Designing a minibinder against nucleoside 2-deoxyribosyltransferase

The site on this target, a nucleoside 2-deoxyribosyltransferase from Mytilinidiaceae, mixes oily side chains with charged ones. A binder has to cover the nonpolar surface closely without cutting polar groups off from water and leaving them unpaired. Structures and binding effects here are all computed, and none has been measured.

Target sequence: MSATDSRNIQNLPPPWLREKVEITLPQAPSNSKPHADFQTIIAQNTLSVKEQPSVFLAGSIEMGKAIQWQNNMTDHLKHAAVTVLNPRCGNWDPNTVSDISDPTFRGQVEWELEAMNKATVIAMYLDENTVSPISLLELGLFATSGKLVVCCPKAFWRKGNVQVMAKAYGFSLLETYEEFLPVVKERLGIKTE

Starting binder sequence: MTIKELQEKIIILFPAMEDEDLEELVELANELKEKDIENGGEYLAQVADDIIKEVEEYEKEKQ

This is the structural model for those sequences.
């Protein structure tokens, strides 16, 4: 990073100093029947991935503050013979017991790291209303993997740093979910028309 | 610890963010920041600073 001229970094004030942005994601076509080979593996279930492309849905969770983009992405992919590795339970309640010392928290994160290592594609969405330091660490950890596709909206506060990393390491960087979705599909070998 | 080991350990500890882990988390983040700077890096050092600041804000809210 020191070889990169920092004068071109375009970061923003942190999200706690800014008004929240309304986020709307494009809805998948109404379709009740997934592809026969479509597979979803949700956190802490056995990582027995079929012999087909797989995508890990990385990105901002922040105790339920982040938009439920993982469900949206899954709906958009269910027509294809792919495996979705989804770290989000969907039922996380930020008001649940605060003193959980359960090893399953750490088992959850260890599962996520293993899933990212196994995945064909790591699709990362950086919710512009979040700080997302763990996602940024994961970005750094997997920047050289060749698997990373990042959606970094214009209002994400560290977008300047993400842009520099994308230039340095060559992973795909998109600003909108509408651009992100077809790139993820292409990386999974899904034909788009 | 190596930068990779520090990243992995912080990734594990930060989501749990229990009171007894906060001091260790800040220590790991400071070490990550120092090592990234020693290597001439900026990205991980900035992420480490962001983590330290988030812990500080969390502790203020508990007051």
């Amino acid at each position: 990073m020191s070889a990169t001229d920092s004068r071109n970094i375009q970061n923003l004030p942190p999200p706690w100093l800014r008004e929240k942005v309304e986020i709307t994601l494009p809805q998948a076509p109404s379709n009740s029947k997934p592809h026969a080979d479509f597979q979803t593996i949700i956190a802490q279930n056995t990582l027995s991935v079929k012999e087909q492309p797989s995508v890990f849905l990385a990105g901002s969770i922040e105790m339920g503050k982040a938009i439920q983009w993982q469900n949206n992405m899954t709906d958009h992919l269910k027509h294809a013979a792919v495996t979705v590795l989804n770290p989000r339970c969907g039922n996380w309640d930020p008001n649940t017991v605060s003193d959980i010392s359960d090893p399953t928290f750490r088992g959850q994160v260890e599962w996520e790291l293993e899933a990212m290592n196994k995945a064909t594609v790591i699709a990362m969405y950086l919710d512009e209303n979040t700080v997302s330091p763990i996602s940024l660490l994961e970005l750094g950890l997997f920047a050289t993997s060749g698997k990373l596709v990042v959606c970094c909206p214009k209002a994400f506060w560290r977008k300047g740093n993400v842009q520099v990393m994308a230039k340095a390491y060559g992973f795909s960087l998109l600003e909108t979910y509408e651009e992100f979705l077809p790139v993820v599909k292409e990386r999974l070998g899904i034909k788009t028309e | 610890m190596t930068i990779k080991e520090l990243q992995e350990k912080i990734i594990i500890l930060f989501p749990a963010m229990e009171d007894e882990d906060l001091e260790e988390l800040v220590e790991l983040a400071n070490e990550l920041k120092e090592k990234d700077i020693e290597n001439g890096g900026e990205y991980l050092a900035q992420v480490a600073d962001d983590i330290i600041k988030e812990v500080e804000e969390y502790e203020k809210e508990k007051q």

The 63-residue binder meets the target mainly through helices 1 and 3. All substitutions are in the binder, and each design is compared with the working design, the best so far.

We begin with K4V in helix 1, E18S in a loop and V47I in helix 3. K4 rests on target L141, E18 has no lasting contact, and V47 sits against target P133, L136 and L137. The design is predicted to bind far worse, with no reliable placement on the target. Isoleucine may crowd position 47, but the three changes cannot be separated.

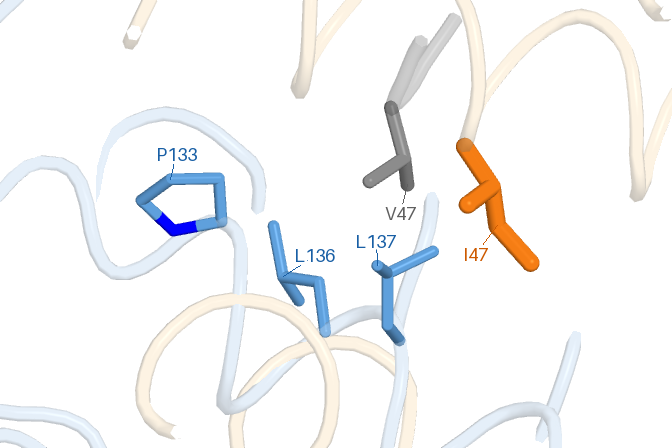
V47I overlaid on the earlier pose near target P133, L136 and L137, with the old side chain gray, the new one orange and target residues blue. Here and below, any dashes link polar atoms that lie close in one sampled model; only those that persist from model to model count as bonds in the text.

Next come F14H, Y43K and D50A. F14 lies on target P133 and I134. Y43 touches target L136, N161 and M165 and hydrogen-bonds to the L136 backbone, while D50 meets target W157 and pairs with R158. Predicted binding is greatly reduced, and the pose is uncertain. Making two aromatic positions more polar while removing a salt bridge plausibly costs too much.

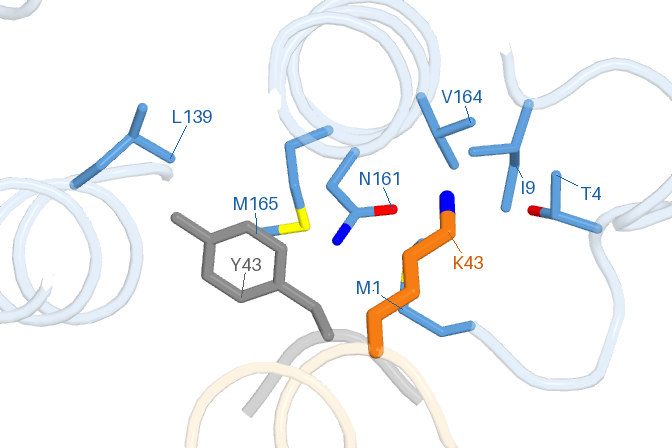
Y43K overlaid on the earlier pose near target L139, N161 and M165.

Now consider K9E, P15K and E57R. Of the old residues, only P15, in helix 1, touches the target steadily, at V109. The predicted effect is positive, and this becomes the working design. E9 forms a salt bridge with target R106, and K15 forms one with target E112 while lying along F105 and V109. R57, in helix 3, reaches target W16, though near the like charge of K65. Binder E8 takes over from I11 against target L113, and binder I12 gains target V109. Complementary charges probably help, as may removing a proline from a helix, but no substitution can be credited alone.

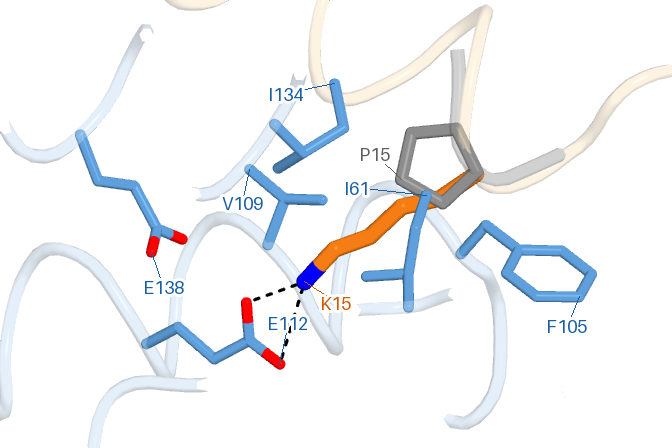
P15K with target F105, V109 and E112.

Y43F removes only a hydroxyl. The tyrosine hydrogen-bonds to the backbone of target L136 and lies among L136, L139, N161 and M165. The design is predicted to bind better, so F43 is carried forward. The ring keeps those neighbors, and binder V47 gains contact with target P133. The hydrogen bond apparently does not repay the cost of burying a hydroxyl in this largely nonpolar spot.

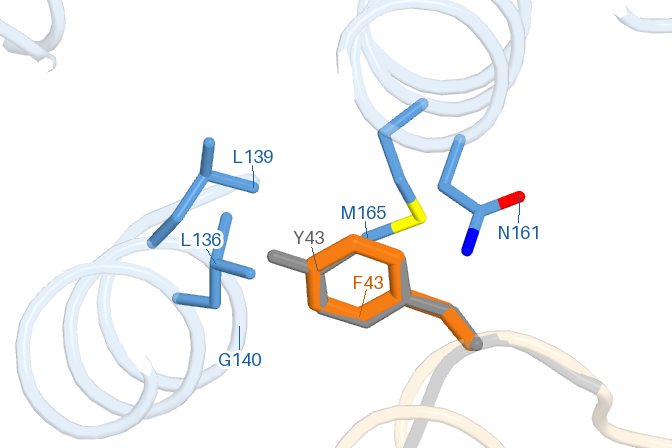
Y43F among target L136, L139, N161 and M165.

E8D, K15Y and A16F all fall in helix 1, where E8 touches target L113, K15 pairs with target E112, and A16 touches target F105. Predicted binding falls sharply. Y15 meets target W92 and V109 and F16 meets I100 and F105, but the salt bridge is gone and D8 hardly reaches L113. The added aromatic contacts seem not to offset these losses.

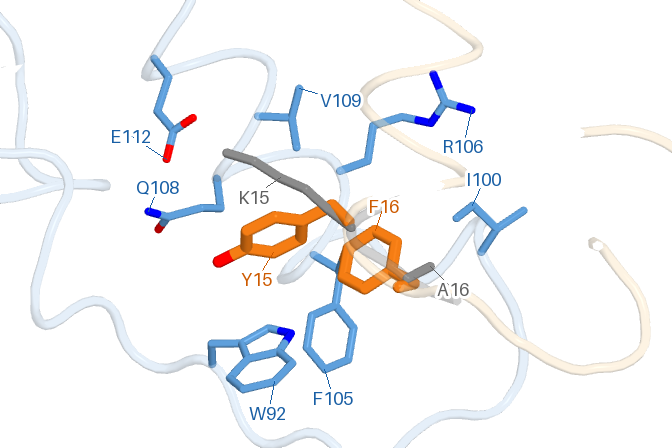
K15Y and A16F near target W92, I100, F105, V109 and E112.

Another design combines E8L, F14M and D50S. E8 rests on target L113, F14 on P133 and I134, and D50 on W157 beside its partner R158. The predicted effect is strongly negative, leaving no dependable pose. As with the earlier set containing F14H and D50A, a ring and a salt bridge disappear together, so either loss could matter.

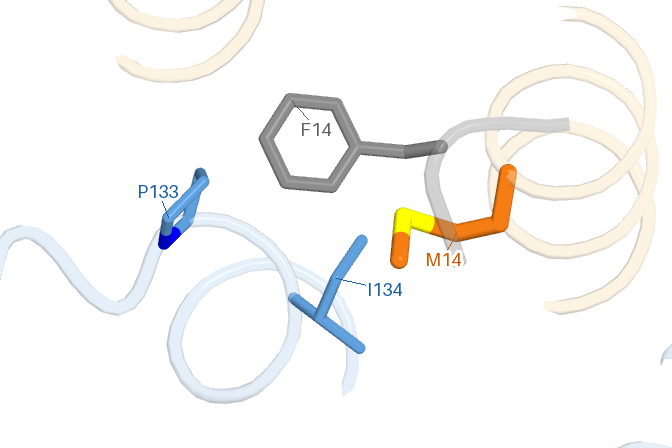
F14M overlaid on the earlier pose beside target P133 and I134.

We turn to Q7M, E8I and K53M. In helix 1, Q7 hydrogen-bonds to the backbone of target L137 and touches L141, and E8 touches target L113. K53, in helix 3, now has no steady partner. Predicted binding is improved, and all three enter the working design. M7 lies on target L137 and L141, I8 on L113, and M53 on W16 and W157. Nonpolar side chains likely suit these leucines and tryptophans better, though each one's share is unknown.

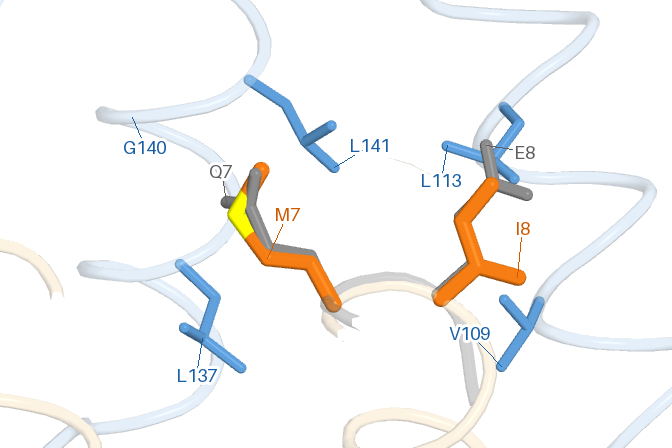
Q7M and E8I near target L113, L137 and L141.

R57K changes the residue lying against target W16. Predicted binding is essentially unchanged, and R57 stays. Lysine makes the same contact, suggesting that either long, positive side chain serves.

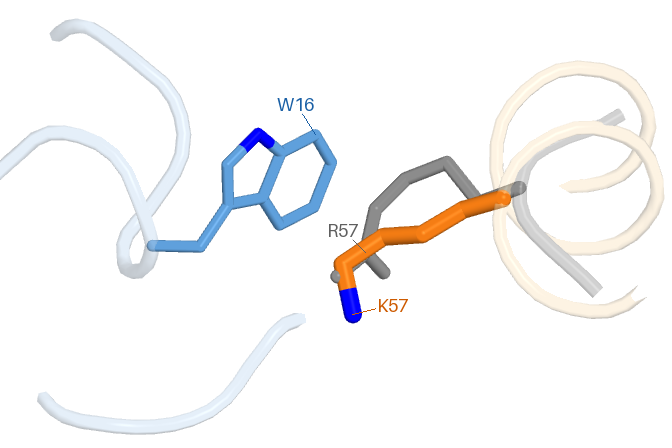
R57K beside target W16.

I8V trims a carbon from the side chain touching target L113. The predicted effect is about neutral, so I8 is retained. Valine still reaches L113, and the extra carbon seems dispensable.

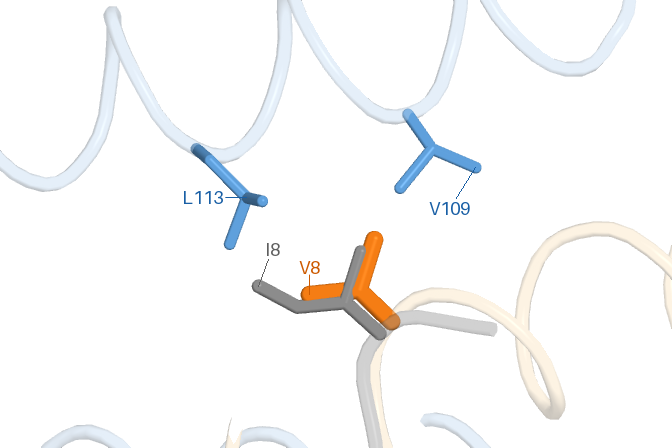
I8V near target V109 and L113.

Take I10K, I12V and E42R together. In helix 1, I10 contacts target L137 and I12 contacts R106 and V109, while E42 has no consistent partner. This design is predicted to bind much worse and finds no convincing pose. A charge placed against L137 is one possible cause.

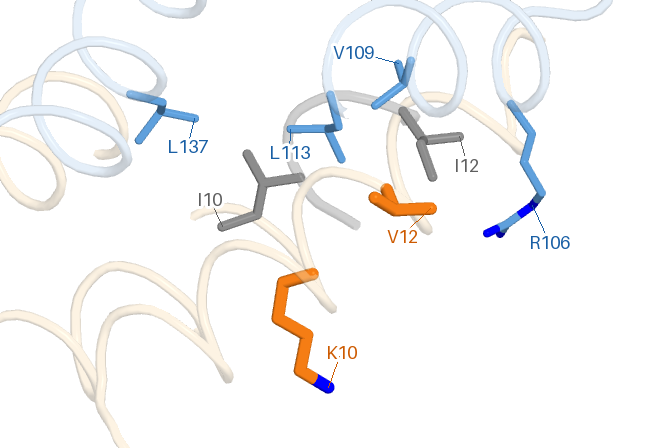
I12V and I10K overlaid on the earlier pose near target R106, V109 and L137.

F14Y, A16M and V47G alter residues touching, respectively, target P133 and I134, target F105, and target P133, L136 and L137. Predicted binding is greatly reduced. Y14 and M16 keep their partners, but G47 only grazes its own. Binder I8 and L44 gain contacts, while K4, I11 and K15 lose some. Glycine probably leaves a cavity and loosens helix 3, although the other changes may contribute.

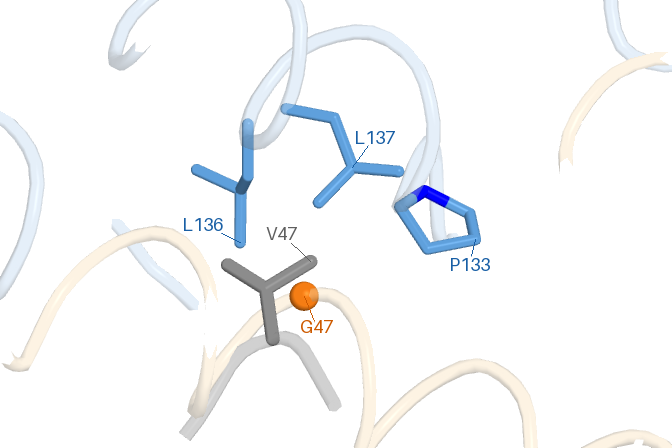
V47G facing target P133, L136 and L137.

F43I, Q46S and D50E run along helix 3. F43 sits among target L136, L139, G140, N161 and M165, Q46 touches target R158, and D50 touches W157 and pairs with R158. The predicted effect is strongly negative. E50 preserves the salt bridge and S46 hydrogen-bonds to target N161, but I43 touches only target V164 and M165, and binder V47 loses target P133. Isoleucine may be unable to fill the space the ring occupies.

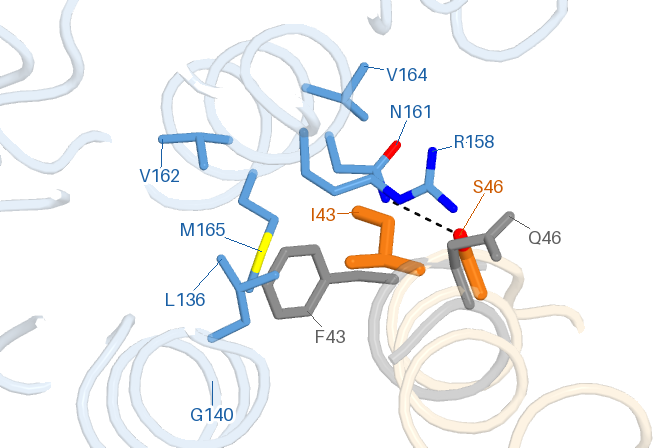
F43I and Q46S near target L136, R158, N161, V164 and M165.

E54D shortens a helix 3 side chain that rests on target V131. The design is predicted to bind worse. Aspartate only brushes target V131 and W16. Since the charge is the same, lost reach is a likely explanation.

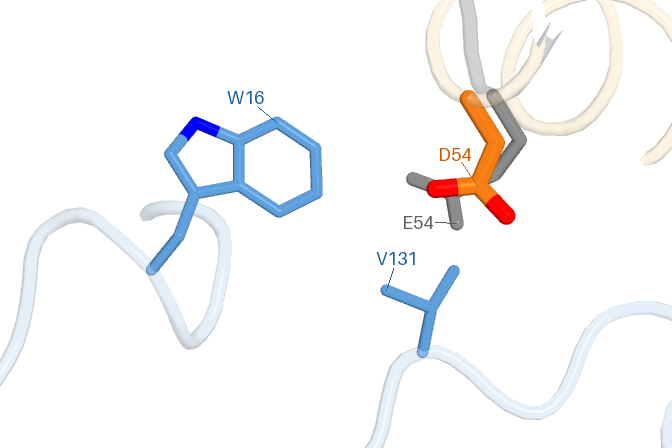
E54D near target W16 and V131.

In the design with E9Y, Q46E and M53L, the original E9 pairs with target R106, Q46 touches R158, and M53 lies on W16 and W157. Predicted binding drops steeply, with no trustworthy pose. The missing salt bridge may matter, as may leucine's branched shape against the tryptophans.

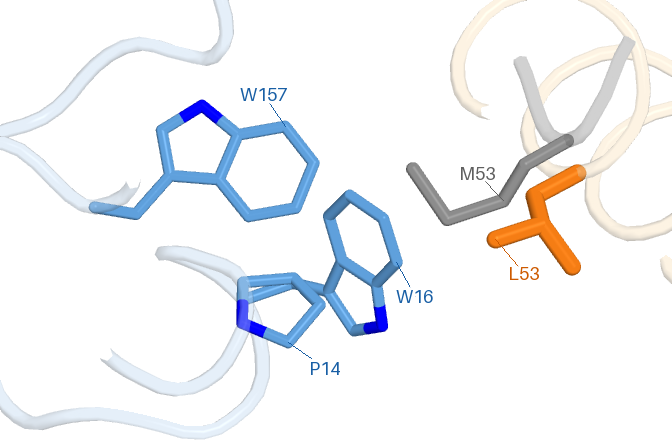
M53L overlaid on the earlier pose near target P14, W16 and W157.

E9A, I11A and R57Y replace the partner of target R106, an isoleucine set among target V109, I134 and L137, and the arginine on target W16. The design is predicted to bind far worse, and its placement is unresolved. The alanines give up both a charge pair and central nonpolar bulk, which could account for this.

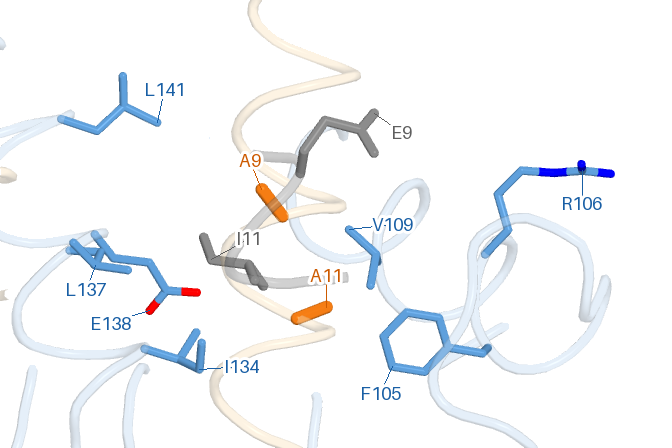
I11A and E9A near target R106, V109, I134 and L137.

Now take I11T, L32Y and V47F. I11 contacts target V109, I134 and L137, L32 in helix 2 just skims L137, and V47 contacts P133, L136 and L137. The predicted effect is strongly negative, and no clear pose emerges. Threonine brings a hydroxyl to an oily surface and phenylalanine may overfill its site, but neither is tested alone.

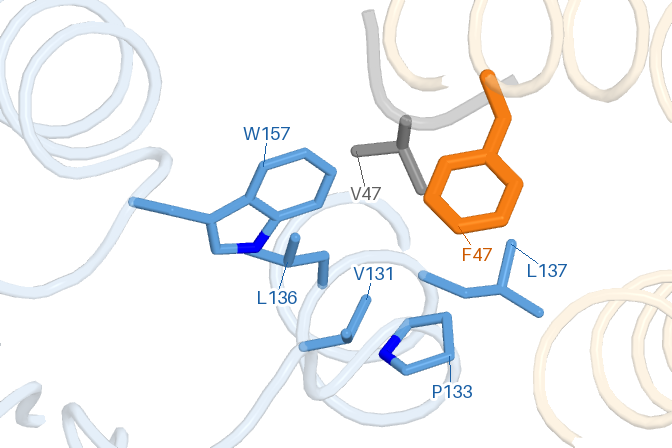
V47F near target P133, L136 and L137.

The best design overall carries Q7M, E8I, K9E, P15K, Y43F, K53M and E57R. It is predicted to bind far better than the start, with a confidently modeled interface.

Final binder sequence: MTIKELMIEIIILFKAMEDEDLEELVELANELKEKDIENGGEFLAQVADDIIMEVERYEKEKQ

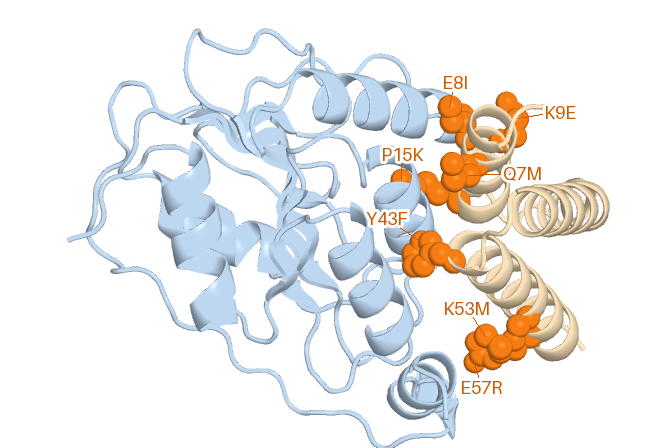
The final complex, with the target pale blue, the binder pale orange and side chains that differ from the start shown as orange spheres.

For this target, the predictions favor a nonpolar center, with binder M7, I10, I11, F14, V47 and I51 covering the surface around target P133, I134 and L137. They favor phenylalanine over tyrosine at binder position 43, isoleucine or valine at 8 against target L113, and methionine at 53 against target W16 and W157. Around this center, the favored design pairs binder E9 with target R106, binder K15 with target E112, and binder D50 with target R158. Binder position 54 prefers glutamate to aspartate, while 57 accepts arginine or lysine.

The predictions argue against making the center more polar, resizing V47, replacing the rings at 14 and 43 with non-aromatic side chains, or dropping the salt bridges. These cautions rest on combined substitutions, so they are less certain than the single comparisons at binder positions 8, 43, 54 and 57.